User: The target is a DUF3240 domain-containing protein from Marinicella.

Target sequence: MNDPQLLTIIIPLSMKNTLVDVLMAYQDISGFTMTKVAGFSRRHSQYNIKEQVAGYQNFFRIEVALSRVQVKPLLQHLCQFKDRFPLRYWLLPLTDTGVIDPDSDCQAMDQDLPQSEDHHITKDSN

Starting nanobody: QVQLVESGGGLVQVGGSLRLSCVVSGSISILPLLGWYRQAPGKRREMVADITRDGNIGYAGSVKGRFTISRDNAKKTSYLQMNNVKPEDTGVYYCRLYAAGSYWGQGTQVTVSS

All structures and binding outcomes here are computed predictions, not measurements.

Numbering each chain sequentially, how does the nanobody fare with Pro32→Met + Tyr98→His + Ala99→Leu?

Advisor: It ranks far lower, with no reliable pose. Originally, CDR1's Pro32 rests against target Thr18, Asp21 and Val22. In CDR3, Tyr98 meets target Gln80 and Phe81, and Ala99's backbone hydrogen-bonds to Gln80. Any of the three mutations could be responsible.

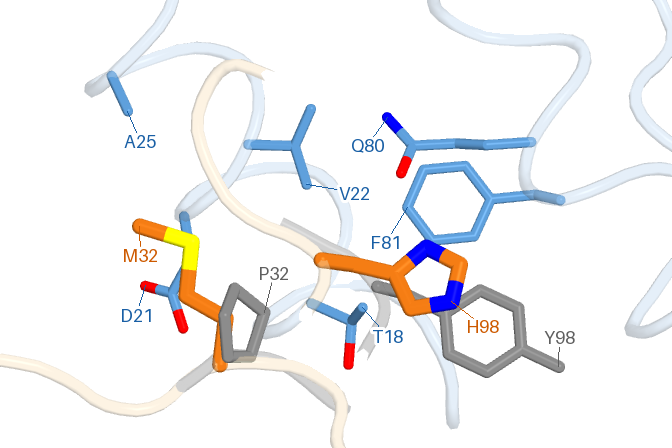
Tyr98→His and Pro32→Met near target Thr18, Val22, Gln80 and Phe81, with old side chains gray, new ones orange and target residues blue. The close-ups each come from a single predicted structure, whose polar contacts are dashed; the text goes by what most predictions agree on, which may be fewer bonds.

User: What about Pro32→Thr + Ser102→Gln?

Advisor: This also ranks far below the start, and its placement is uncertain. CDR3's Ser102 only grazed target Gln80, so I suspect the loss of proline, whose rigid ring may shape CDR1.

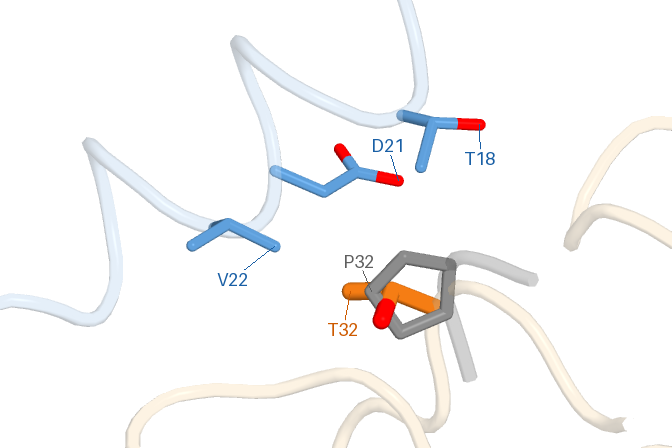
Pro32→Thr beside target Thr18, Asp21 and Val22.

User: And Pro32→Leu + Asp54→Phe + Ala99→Val?

Advisor: The ranking drops sharply, again without a dependable pose. Besides removing the proline, this replaces CDR2's Asp54, which hydrogen-bonds to target Asn17, with a ring that cannot make that bond. The start remains the working design.

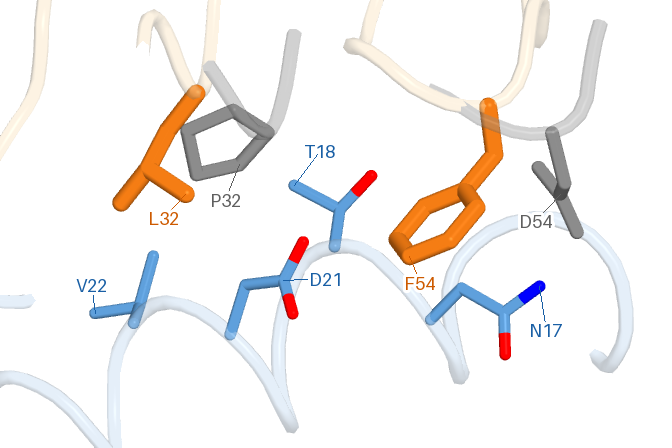
Pro32→Leu and Asp54→Phe near target Asn17, Thr18, Asp21 and Val22.

User: What does Asn56→Tyr + Gly58→Lys + Gly101→Gln do?

Advisor: It ranks higher and becomes the working design. CDR2 positions 56 and 58 hardly reached the target before. Now Tyr56 lies against target Ser14, while Lys58 runs along target Arg84 and hydrogen-bonds to its backbone, despite their like charges. CDR3's Gln101 stays peripheral, but neighboring Ser102 gains a hydrogen bond to target Gln80. The credit cannot be divided.

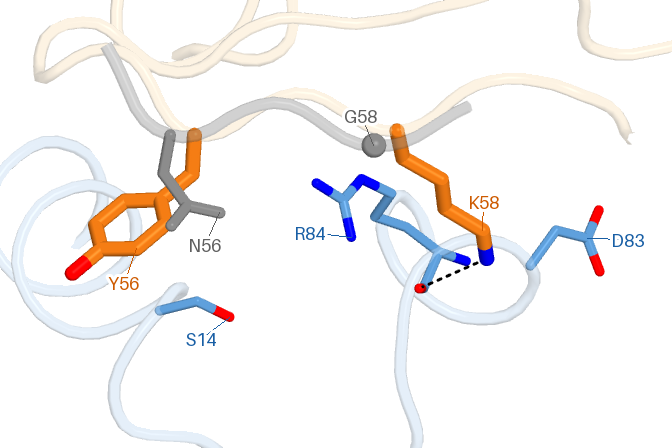
Gly58→Lys and Asn56→Tyr near target Ser14, Asp83 and Arg84.

User: How about Leu33→Val + Lys58→Arg + Tyr98→Gly?

Advisor: That ranks far lower, with no trustworthy pose. CDR1's Leu33 touched target Thr18 and Phe81, so shortening it while removing Tyr98's ring plausibly uncovers Phe81. Arg58 beside target Arg84 could also contribute.

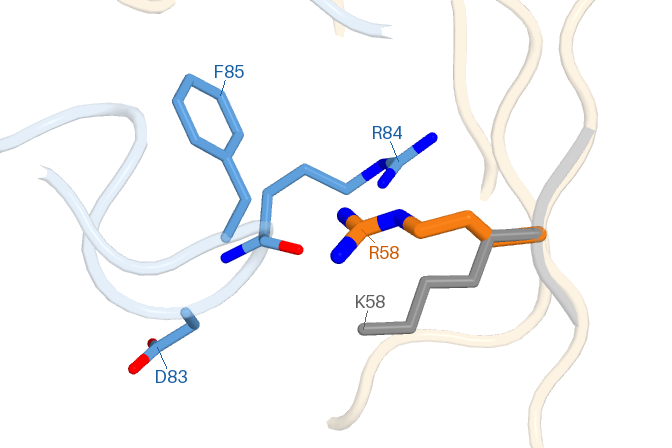
Lys58→Arg, overlaid on the earlier design's pose, near target Asp83, Arg84 and Phe85.

User: What happens with Ala99→Phe + Ala100→Thr?

Advisor: The design ranks much higher, and both mutations carry forward. Phe99 keeps the backbone bond to target Gln80 and adds contact with target Ala25, a nonpolar surface suited to its ring. Thr100 loses alanine's backbone bond to target His77 and only skims the surface, so Phe99 seems the likelier source of the gain.

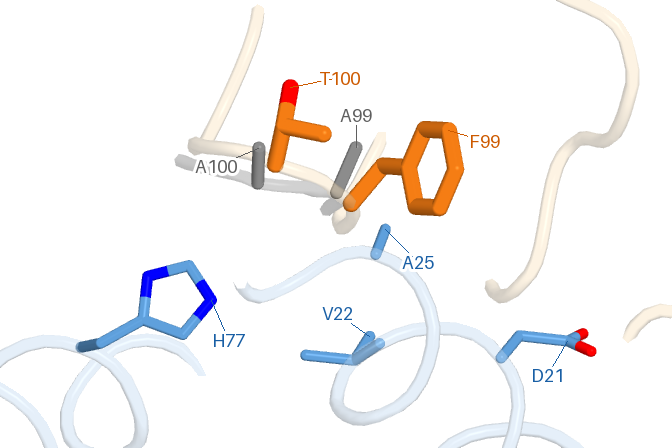
Ala99→Phe and Ala100→Thr near target Val22, Ala25 and His77.

User: And Asp50→Thr + Arg53→Asn, in CDR2?

Advisor: It ranks about level, so the working design stays. Thr50 replaces a salt bridge to target Arg84 with a hydrogen bond. Asn53 gives up arginine's salt bridge to target Asp21 and makes no lasting contact. Neither charge pair appears essential here.

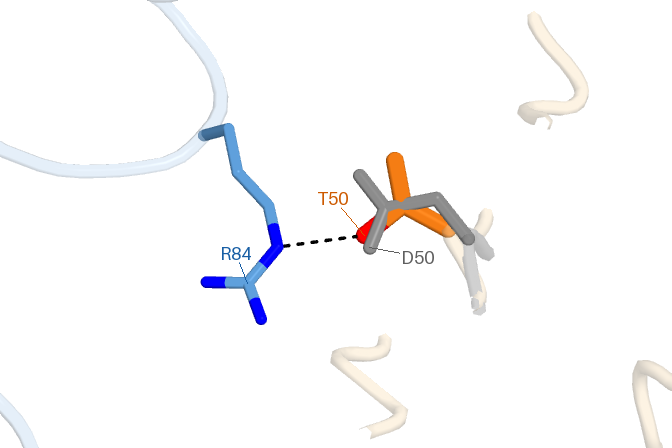
Asp50→Thr beside target Arg84.

User: What about Leu33→Ile + Tyr98→Ala?

Advisor: This falls far lower. Ile33 retains contact with target Phe81 and adds Thr18, but Ala98 scarcely reaches target Gln80 and Phe81. The binder's Pro32 also slips off target Thr18 and Val22. A new backbone bond from Tyr56 to target Arg84 does not compensate, and the missing ring is the likeliest cause.

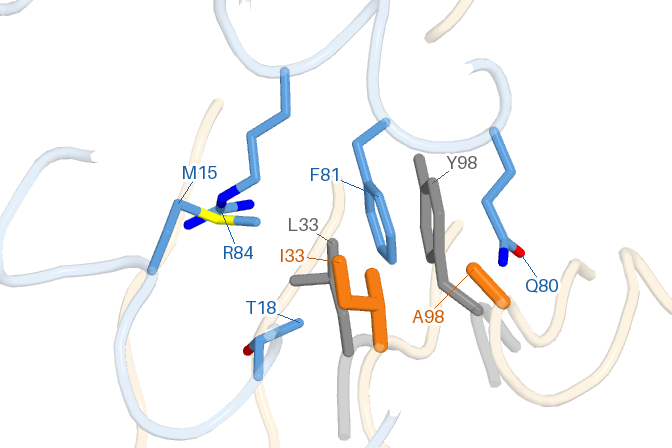
Leu33→Ile and Tyr98→Ala near target Thr18, Gln80 and Phe81.

User: How does Tyr56→Asp + Phe99→Ala fare?

Advisor: It ranks far below the working design. Asp56 keeps contact with target Ser14 and gains a salt bridge to Arg84, and the binder's Tyr37 and Thr100 pick up hydrogen bonds. However, Ala99 no longer reaches target Ala25, and that lost packing may outweigh the polar gains.

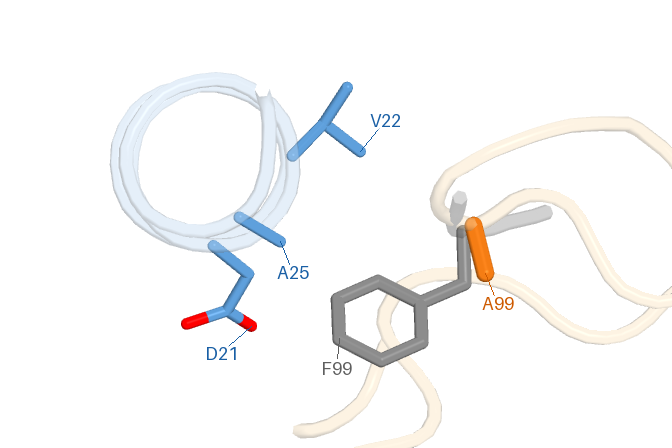
Phe99→Ala near target Asp21, Val22 and Ala25.

User: And Thr52→Ser + Phe99→Ala?

Advisor: Again the ranking is far lower. CDR2 position 52 has only marginal contact with either side chain, while Ala99 keeps its backbone bond to target Gln80 but loses Ala25. Two large drops sharing this mutation suggest that the phenyl ring matters.

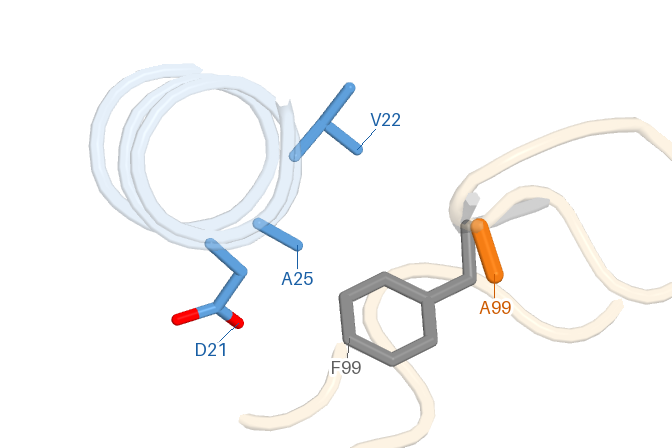
Phe99→Ala beside target Val22 and Ala25.

User: What does Pro32→His + Leu33→Trp do?

Advisor: It ranks much lower, and the prediction settles on no clear pose. Bulkier rings may not fit where proline met target Thr18, Asp21 and Val22 and leucine met Phe81.

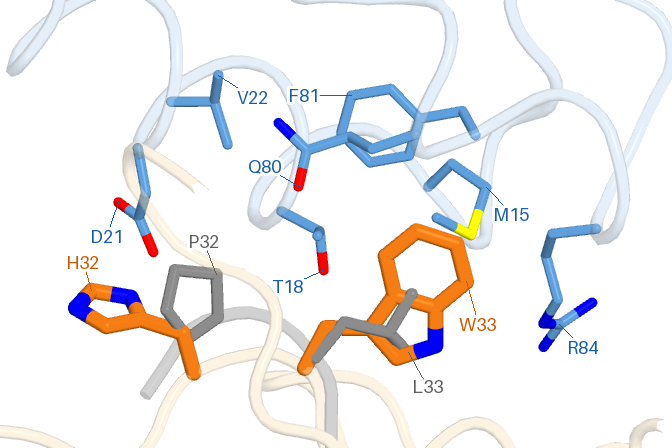
Leu33→Trp and Pro32→His near target Thr18, Val22 and Phe81.

User: How about Asp54→Tyr + Tyr98→Phe?

Advisor: This one ranks lower. Phe98 preserves the contacts with target Gln80 and Phe81. Tyr54 still touches target Asn17 but hydrogen-bonds to Asp21 instead, and the binder's Pro32 loses target Thr18. Either that rearrangement or the missing hydroxyl at 98 could be the cost.

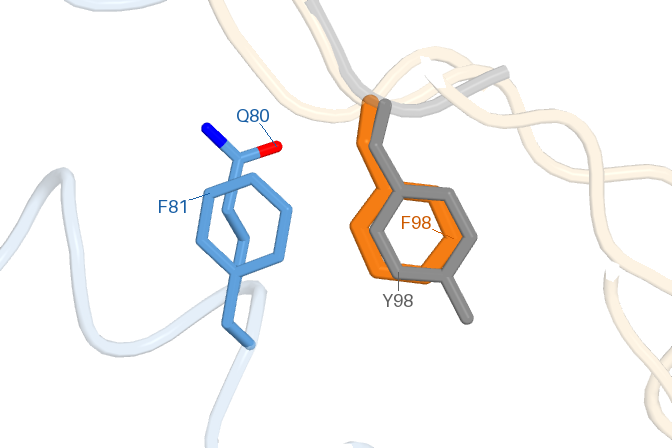
Tyr98→Phe beside target Gln80 and Phe81.

User: What about Arg53→Lys + Tyr56→Asp?

Advisor: It ranks higher, making it the new working design. Lys53 keeps the salt bridge to target Asp21, and Asp56 adds one to target Arg84 while staying against Ser14. Framework residues Tyr37 and Met47 now engage target Asp83, and CDR3's Arg96 lies against target Gln80. Asp56 is thus compatible with a gain, which further implicates Ala99 in their earlier pairing.

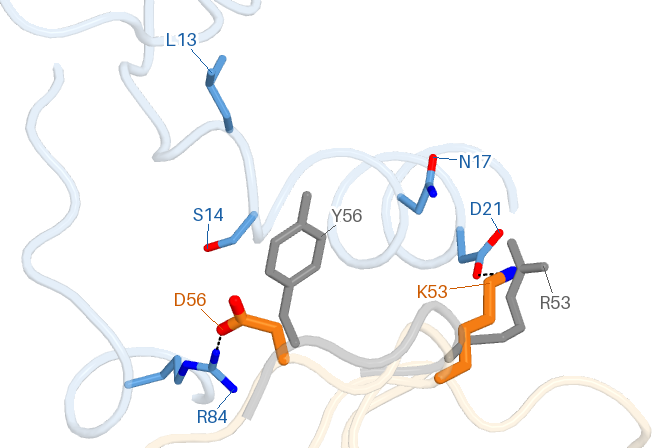
Tyr56→Asp and Arg53→Lys near target Ser14, Asp21 and Arg84.

User: And Asp50→Glu + Phe99→Val?

Advisor: The result ranks far lower. Glu50 keeps the salt bridge to target Arg84 but not the close packing. Val99 hardly reaches target Val22 and Ala25, both covered by Phe99, and loses the backbone bond to Gln80. Despite new CDR2 contacts, the framework leaves target Asp83 and Leu33 leaves target Phe81. Valine is probably too short, though Glu50 may share the blame.

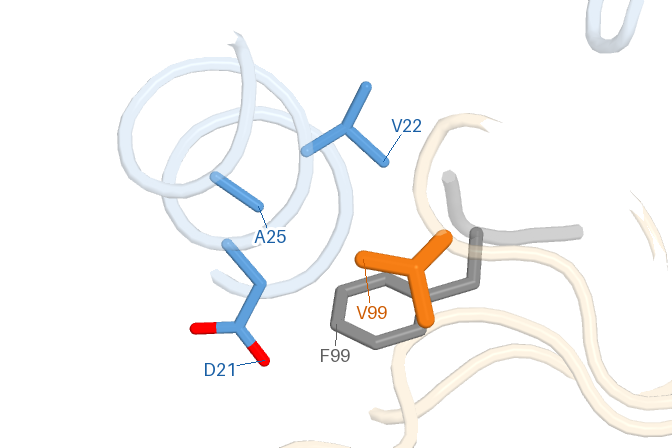
Phe99→Val near target Asp21, Val22 and Ala25.

User: What happens with Lys53→Arg + Arg96→Trp?

Advisor: It ranks far lower and cannot be placed reliably. Arg53 paired with target Asp21 in earlier working designs, so suspicion falls on Trp96, which replaces an arginine hydrogen-bonded to the backbone of target Gln80.

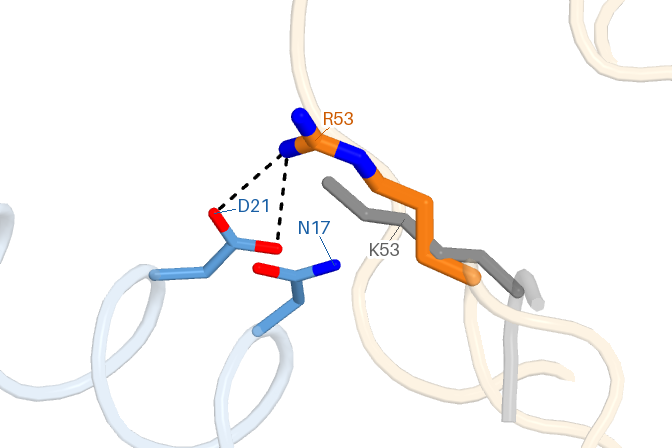
Lys53→Arg near target Asn17 and Asp21.

User: How does Thr100→Asn + Ser102→Arg do?

Advisor: The pair ranks lower. Asn100, like threonine, only brushes target Ala25 and His77. Arg102 still touches target Gln80 but trades serine's hydrogen bond there for one to the backbone of target Gln76. The binder's Pro32 also loses target Val22, so the longer side chain may shift the fit.

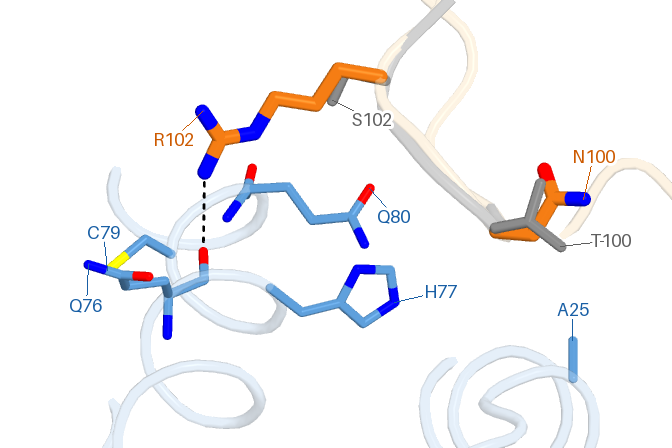
Ser102→Arg and Thr100→Asn near target Gln76, His77 and Gln80.

User: And Ile51→Trp + Lys58→Tyr?

Advisor: That ranks far lower, with no convincing pose. Tyrosine removes the lysine that hydrogen-bonded to the backbone of target Asp83 and Arg84. CDR2's Ile51 had little target contact, so any harm from tryptophan may arise within the nanobody.

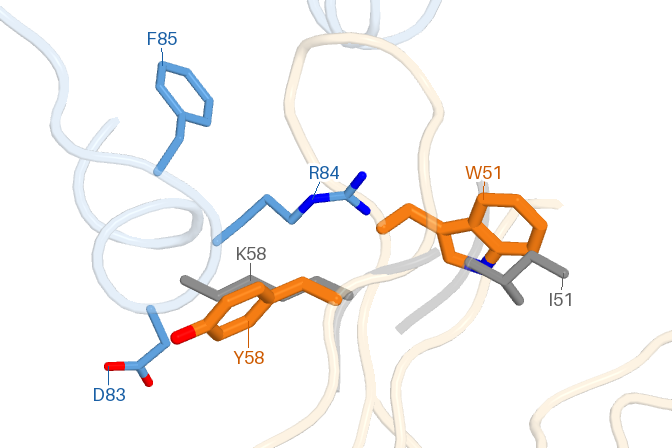
Lys58→Tyr and Ile51→Trp, overlaid on the earlier design's pose, near target Asp83, Arg84 and Phe85.

User: Which design is best overall, and what does this target want?

Advisor: The best carries Arg53→Lys + Asn56→Asp + Gly58→Lys + Ala99→Phe + Ala100→Thr + Gly101→Gln. It ranks far above the start, with a confidently predicted interface.

Final nanobody: QVQLVESGGGLVQVGGSLRLSCVVSGSISILPLLGWYRQAPGKRREMVADITKDGDIKYAGSVKGRFTISRDNAKKTSYLQMNNVKPEDTGVYYCRLYFTQSYWGQGTQVTVSS

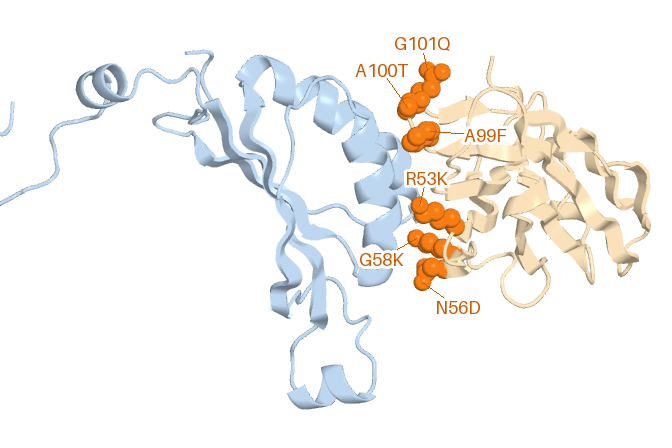
The final complex, with the target pale blue, the binder pale orange and side chains that differ from the start as orange spheres.

The predictions favor close nonpolar packing on the target's helices: Pro32 against target Thr18, Asp21 and Val22, Leu33 and Tyr98 against target Phe81, and Phe99 over target Val22 and Ala25.

Around that core, they favor polar partners: Asp50 and Asp56 for target Arg84, Lys58 for the nearby target backbone, Asp54 for target Asn17, and Arg96 and Ser102 for target Gln80. Lys53 pairs with target Asp21, although the salt bridges from positions 50 and 53 appear dispensable.

They disfavor replacing Pro32, shrinking the rings at 98 or 99, and introducing bulky aromatics at 33, 51, 54, 58 or 96. Since every design combines mutations, these preferences for individual positions remain inferences.